Substitutions in a minibinder against a Streptomyces AMIN-like domain

The target is an AMIN-like domain-containing protein from Streptomyces, and the sequence used may cover just one domain of it. The site consists of an exposed strand, its neighbors in the sheet and the surrounding loops.

Target sequence: MADAPRDASRKAGEGRGADVTELAALTEVRVGVHDTYDRVVLDFEGGAPAYTAEYVEALHQDGSGQVVPVEGEHRIMIVLDRARPEHPDREFDPGPRATTTSTVRGLELVSYFEGSTRFGIGVDTRRGDGRPGFRVTAGEDKLIVDIAHEAAGRTG

Starting minibinder, 64 residues: MTARELALYIARELRSGKDPDKVFVVSYEDYEEIIRILIEELKGIPFDFVFRKDGNVEIMLSRD

Folding the sequences together gives this model.
């Protein structure tokens, strides 16, 4: 059983690599409930894109700069390079109303602009102090974001 | 069927392992209560949920 992530610092990965120039398509977002962490899975057609993921003070749209609200006291922004939402009539709804018993409070498709997709994950801690640790694992056609139930450096 | 009764049914089906690929569909109105109950009933068994635009939430065993 994997331990909950403890590190809240910025993450980055190359995914499918720089030589793949076609846009990946973000096709689905799933939330998984695990004993000590929540798992957000971003599924893609065309391979997992290069990414950065970090806590931000606000989810700013690429291009416009406008702030997109999301539920939760803290928010992780994931920037996906050479990736697009599947298309305007998408079947998935990235804005969940997670229960108070989970860390993931909201999901937002923040923006798509010039080959870059921004995705936001809103999270809470029970004490309202500190950011949960998180980790990002790239699979062939997915990015897996695990977010601890407890704030980094604390126990519940 | 109440949200609680549906949650307990889903929990029994997921615990059984008889159909590990089965997907259960619940409404947006009920999903929070159902997820809360599933968290308690399925300790040690990871499960996923997906929001759909049609006003439903899909629940299944974790595949990752």
């Amino acid at each position: 059983m994997a331990d909950a992530p403890r590190d809240a610092s910025r993450k980055a990965g190359e995914g499918r690599g720089a030589d793949v120039t076609e846009l990946a398509a973000l096709t689905e977002v799933r939330v998984g409930v695990h004993d000590t962490y929540d798992r957000v899975v971003l599924d893609f057609e065309g391979g997992a894109p290069a990414y950065t993921a970090e806590y931000v003070e606000a989810l700013h749209q690429d291009g416009s700069g406008q702030v997109v609200p999301v539920e939760g006291e803290h928010r992780i922004m994931i920037v996906l390079d050479r990736a697009r939402p599947e298309h305007p009539d998408r079947e998935f709804d990235p804005g969940p109303r997670a229960t108070t018993t989970s860390t993931v409070r909201g999901l937002e498709l923040v923006s798509y602009f010039e080959g870059s997709t921004r995705f936001g994950i809103g999270v809470d801690t029970r004490r309202g102090d500190g950011r949960p640790g998180f980790r990002v694992t790239a699979g062939e056609d997915k990015l897996i974001v695990d977010i601890a139930h407890e704030a980094a450096g604390r126990t519940g | 069927m109440t949200a609680r009764e549906l949650a307990l049914y889903i929990a029994r089906e997921l615990r059984s392992g008889k159909d590990p690929d089965k997907v259960f569909v619940v409404s947006y109105e009920d999903y929070e209560e159902i997820i809360r109950i599933l968290i308690e009933e399925l300790k040690g068994i990871p499960f996923d949920f997906v929001f759909r635009k049609d006003g439903n939430v899909e629940i299944m065993l974790s595949r990752d």

Every structure here is computed, and every verdict on binding comes from a prediction rather than a measurement.

At the start, the binder's second strand pairs with the target through backbone hydrogen bonds, Phe47 to target Val33 and Phe49 to target Val31. Binder Asp48 and Asp64 form salt bridges with target Arg30, and binder Arg52 forms one with target Glu28. The binder's second helix lies against the target loop running from Asp93 to Thr101. Each step modifies the best design so far, and substitutions are always in the binder.

1. Pro46 to Phe, Val50 to Ile and Phe51 to Trp together are predicted to impair binding severely. The original residues rest against target His34, Glu28 and Arg30, and Asp93 and Pro96, respectively. The variant cannot be placed reliably on the target. Extra bulk along the pairing strand may be responsible, but no single substitution can be blamed.

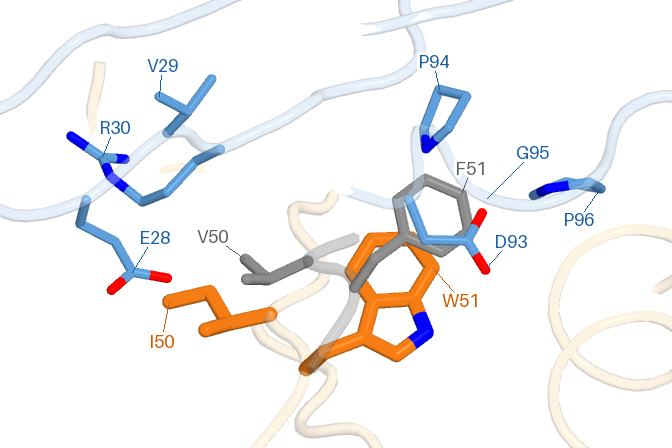
Phe51 to Trp and Val50 to Ile near target Glu28, Arg30, Asp93 and Pro96, with old side chains in gray, new ones in orange and target residues in blue. Here and below, any dashes link polar atoms that lie close in one sampled model; the discussion ignores those that don't recur across predictions.

2. Tyr28 to Asn with Gly44 to Arg gives a poorer predicted binder. In the second helix, position 28 trades a hydrogen bond to target Asp93 for one to target Arg97. The loop backbone at Gly44 hydrogen bonds to target Asp35, which Arg44 only grazes, and binder Lys53 also lets go of target Arg90. Either substitution could carry the cost.

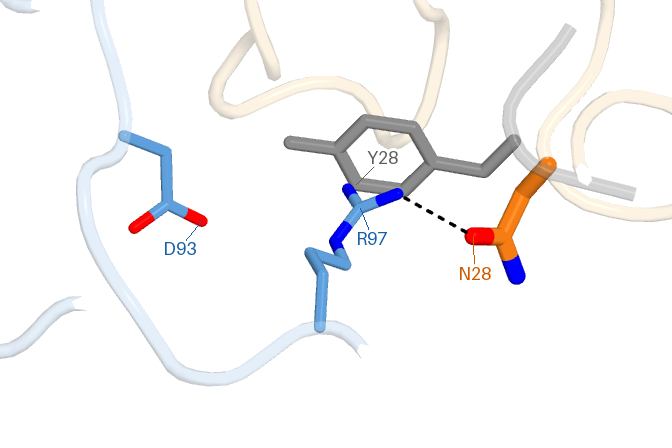
Tyr28 to Asn, with target Asp93 and Arg97.

3. Asp48 to Glu is predicted to improve binding. This strand residue keeps its salt bridge to target Arg30 and now lies against that arginine instead of target Gly32, so the extra methylene probably gives a better reach. Binder Arg63 also settles against target Arg30, despite their like charges, and bridges to target Glu28. Glu48 is carried forward.

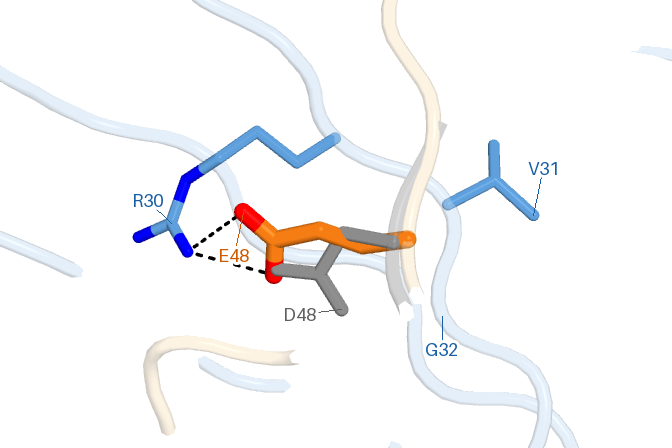
Asp48 to Glu, with target Arg30, Val31 and Gly32.

4. Lys43 to Pro with Phe49 to Ser is disfavored by the calculation. Loop position 43 gives up only a faint contact with target Asp35. Ser49 preserves the strand pairing but loses the ring's packing against target Val31 and Thr101. That hydrophobic loss is the likelier cause, though proline may also strain the loop.

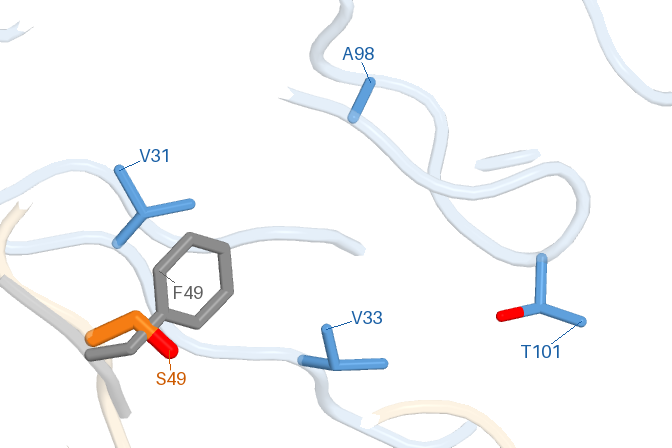
Phe49 to Ser, with target Val31, Val33 and Thr101.

5. Ser62 to Tyr makes a much poorer predicted binder. The serine, in the binder's tail, just brushes target His34, whereas tyrosine presses against target His34 and Arg39 and hydrogen bonds to the latter. Meanwhile binder Asp64 loses its bonds to target Arg30 and Arg39. The ring seems to gain its contacts by displacing more useful ones.

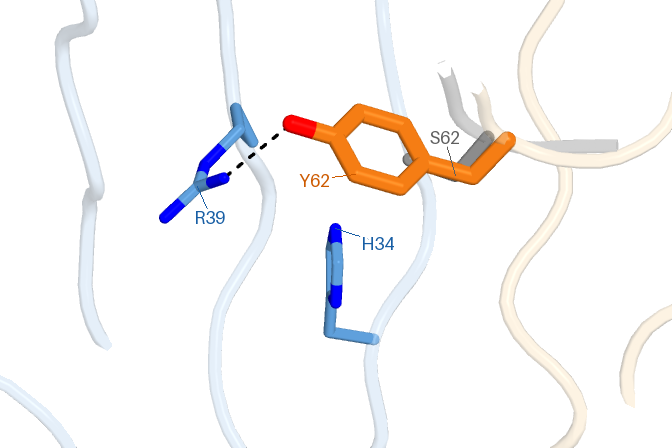
Ser62 to Tyr, with target His34 and Arg39.

6. Phe47 to Trp, Glu48 to Gln and Lys53 to Ile are strongly disfavored by the calculation. Trp47 keeps the same contacts with target Val33, but Gln48 reduces the salt bridge with target Arg30 to a hydrogen bond. In the loop after the strand, Ile53 leaves target Glu91 and only skims target His87 and Arg90. Removing two charges that complement the target is a plausible cause, though neither change is isolated.

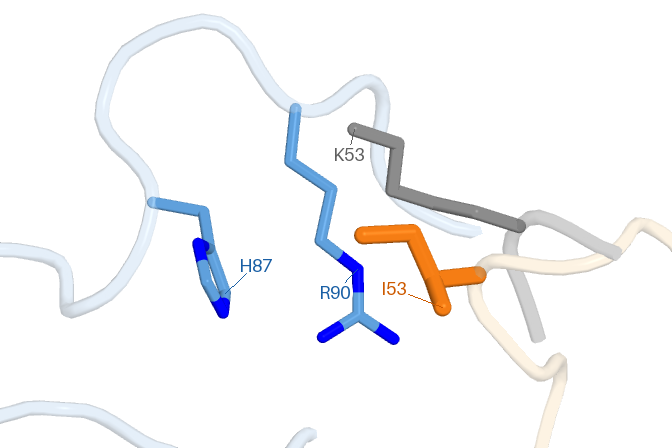
Lys53 to Ile near target His87 and Arg90, with the old binder laid onto the new pose.

7. Val50 to Ser leaves predicted binding about the same. Serine still sits against target Glu28 and Arg30 and adds a hydrogen bond to that glutamate, while binder Arg52 loses its salt bridge to it. Binder Lys53 also shifts from target Glu91 to His87. Gains and losses may cancel, and Val50 stays.

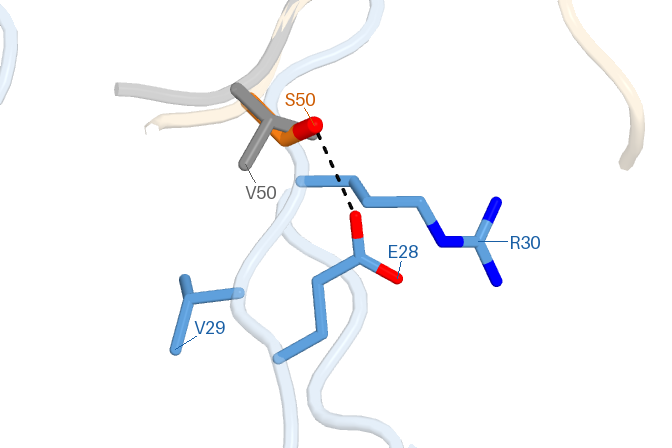
Val50 to Ser, with target Glu28, Val29 and Arg30.

8. Tyr28 to Glu with Asp54 to Asn yields a better predicted binder. Neither helix position 28 nor loop position 54 touches the target consistently, either in the best design so far or in the variant, so the contacts do not explain the gain. Both substitutions are kept.

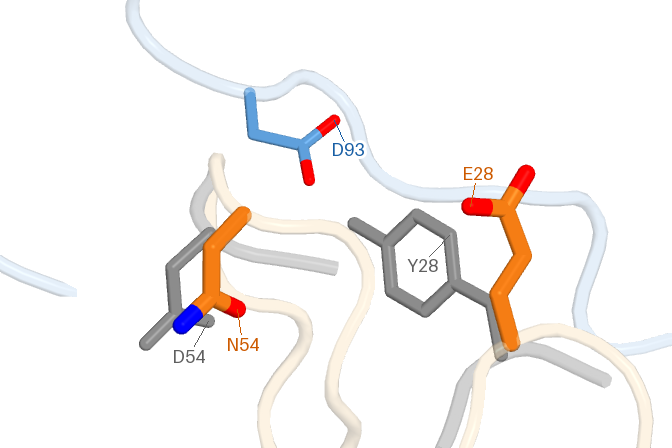
Tyr28 to Glu and Asp54 to Asn, with target Asp93.

9. Lys22 to Gly with Ile35 to Leu is predicted to impair binding greatly. Loop position 22 makes no lasting target contact in either form, and helix position 35 loses a slight touch on target Thr101. Binder Ile39 and Phe51 also come away from target Val33 and Leu107, respectively. A looser loop or a repacked helix could shift these hydrophobic residues.

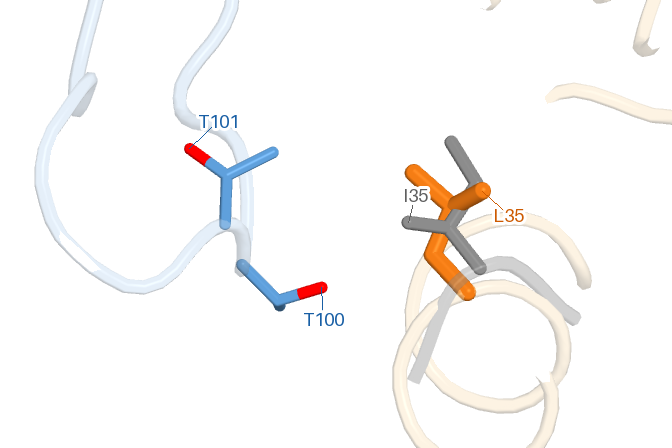
Ile35 to Leu, with target Thr100 and Thr101.

10. Glu29 to Lys with Ile35 to Leu, both in the second helix, is disfavored by the calculation. Position 29 has no stable hold on the target either way, and Leu35 grazes target Thr101 as isoleucine does. Binder Phe49, however, loses its packing on that threonine, which suggests an indirect effect of one substitution or both.

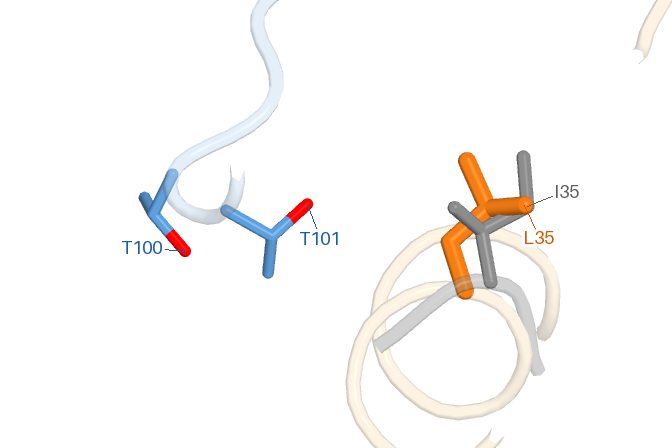
Ile35 to Leu beside target Thr100 and Thr101.

11. Met60 to Phe is predicted to impair binding. From the third strand, the ring reaches target Arg30, which methionine does not engage. Binder Glu48 gains packing on target Val31 and Gly32, but binder Arg63 loses its packing on target Arg30 and its salt bridge to target Glu28. The ring may be competing with the tail for the same space.

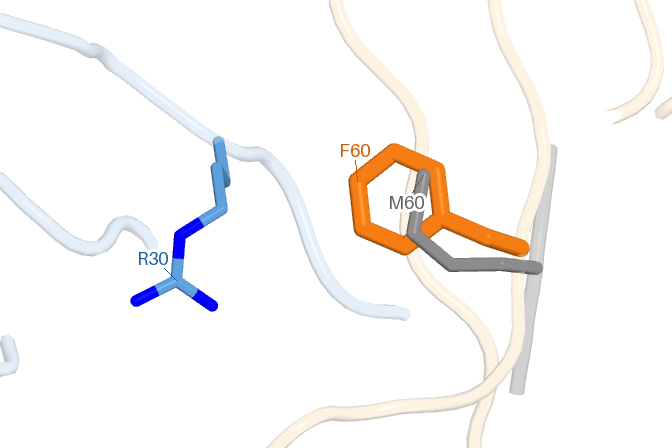
Met60 to Phe, with target Arg30.

12. Val50 to Tyr gives a far poorer predicted binder. Both side chains lie against target Glu28 and Arg30, and the contact that disappears is between binder Phe51 and target Leu107. Since serine is tolerated here, size is a likelier problem than polarity, although the contacts hardly account for so large a drop.

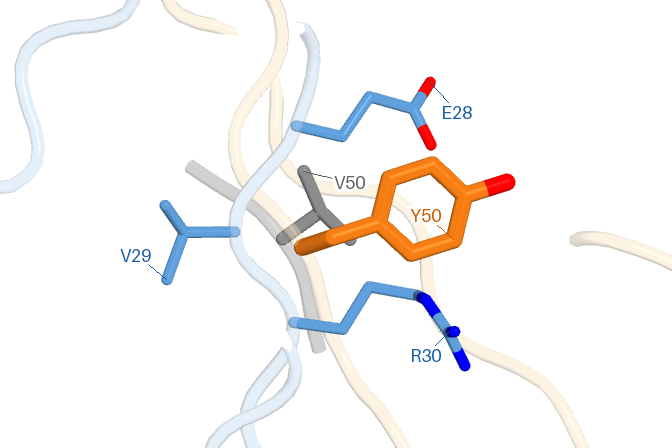
Val50 to Tyr, with target Glu28, Val29 and Arg30.

13. Glu48 to Asp, Val50 to Ser and Arg63 to Lys are heavily disfavored by the calculation. All three original residues touch target Arg30, and the variant has no dependable bound arrangement from which to read new contacts. Ser50 alone is neutral in step 7, so suspicion falls on the shorter acid, the lost guanidinium group or the combination.

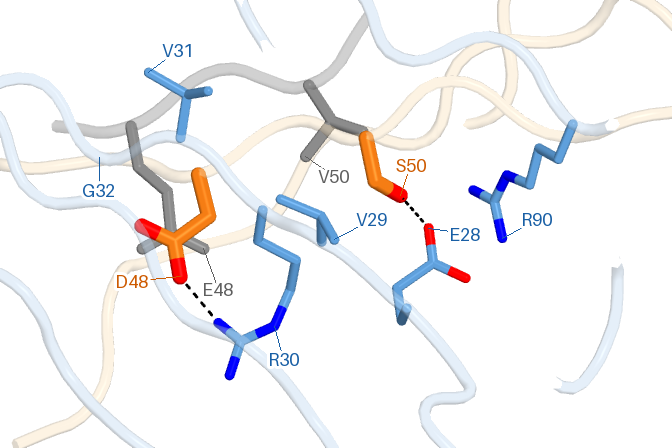
Val50 to Ser and Glu48 to Asp, with target Glu28 through Gly32 and Arg90.

14. Asp19 to Asn with Ile35 to Leu makes a poorer predicted binder. Loop position 19 has no persistent target contact before or after. The light touch at position 35 moves from target Thr101 to Thr100, and binder Phe51 loses target Leu107. Leu35 now appears in three disfavored pairs, which implicates it without isolating it.

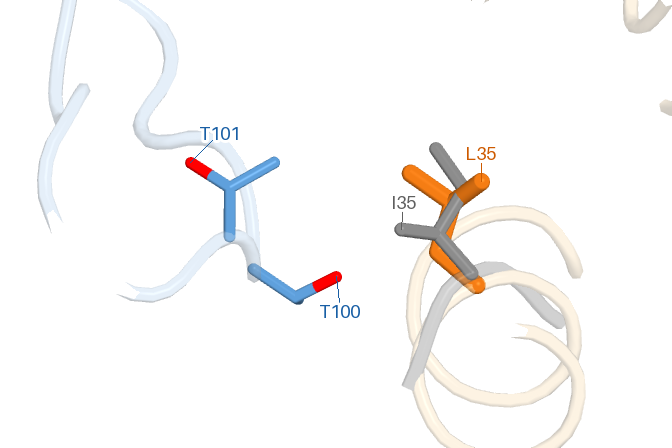
Ile35 to Leu near target Thr100 and Thr101.

15. Asp19 to Asn with Met60 to Phe is predicted to impair binding. Asn19 again does not engage the target. Phe60 again leans on target Arg30, and this time binder Glu48 and Arg63 both stop packing there. The resemblance to step 11 suggests crowding around the target arginine.

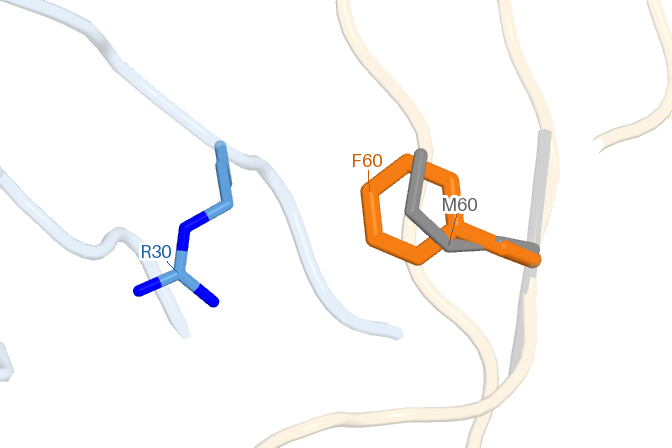
Met60 to Phe beside target Arg30.

16. Tyr31 to Phe, Glu32 to Pro and Ile45 to Val are favored by the calculation. In the second helix, position 31 moves its faint contact from target Arg97 and Ala98 to Thr99, and position 32 stops packing against target Thr100. Loop residue Val45 just reaches target Val33, while binder Lys53 gains packing on target Pro88. The binder may be seated differently, but these contacts do not clearly explain the gain or assign the credit. All three are carried forward.

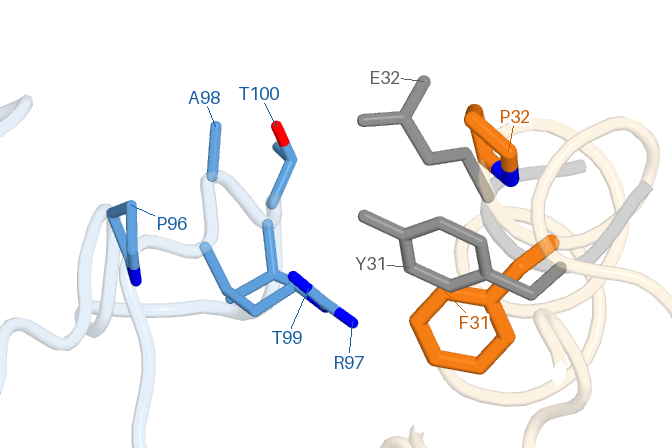
Tyr31 to Phe and Glu32 to Pro, with target Pro96 through Thr100.

17. Ser62 to Arg is predicted to impair binding sharply. Where serine only skims target His34, arginine packs against it and forms a hydrogen bond, but also brings a positive charge close to target Arg39. Repulsion may contribute, yet neutral tyrosine is also strongly disfavored, so excess bulk fits both results better.

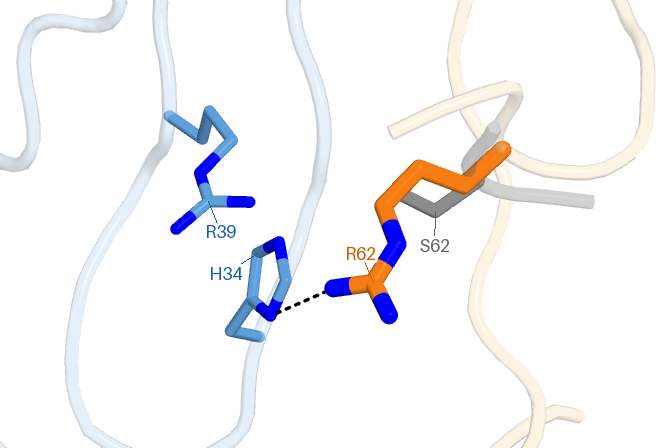
Ser62 to Arg, with target His34 and Arg39.

The best design overall comes from step 16 and is a far better predicted binder than the start. It carries Tyr28 to Glu, Tyr31 to Phe, Glu32 to Pro, Ile45 to Val, Asp48 to Glu and Asp54 to Asn. Its interface is modelled with confidence and includes a salt bridge from binder Glu28 to target Arg97, which is not evident when that substitution first enters.

Final sequence: MTARELALYIARELRSGKDPDKVFVVSEEDFPEIIRILIEELKGVPFEFVFRKNGNVEIMLSRD

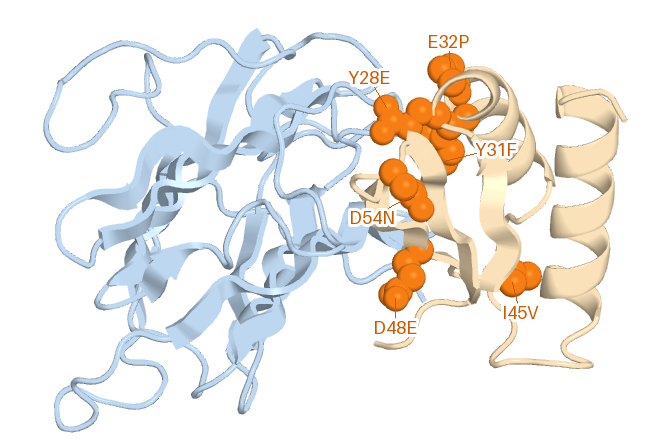
The whole final complex, with the target in pale blue, the binder in pale orange and side chains that differ from the start as orange spheres.

Against this target, the predictions favor a binder strand whose backbone pairs with target Val31 and Val33. Binder Phe47 and Phe49 cover those valines, binder Phe51 and Lys53 meet the adjoining target loop, and binder Ile35 and Ile39 rest on target Thr101. They also favor complementary charges: binder Glu48 and Asp64 for target Arg30, the same Asp64 for target Lys142, and binder Arg52 and Arg63 for target Glu28. Glutamate over aspartate at binder position 48 is the only predicted gain traced to a single substitution.

The calculation prefers small side chains at binder positions 50 (valine or serine) and 62 (serine). It disfavors tyrosine at either, arginine at 62, phenylalanine at 60 and, less certainly, leucine at 35. Above all, the predictions argue against adding bulk near target Arg30 and Arg39, even when the larger side chain makes new contacts of its own.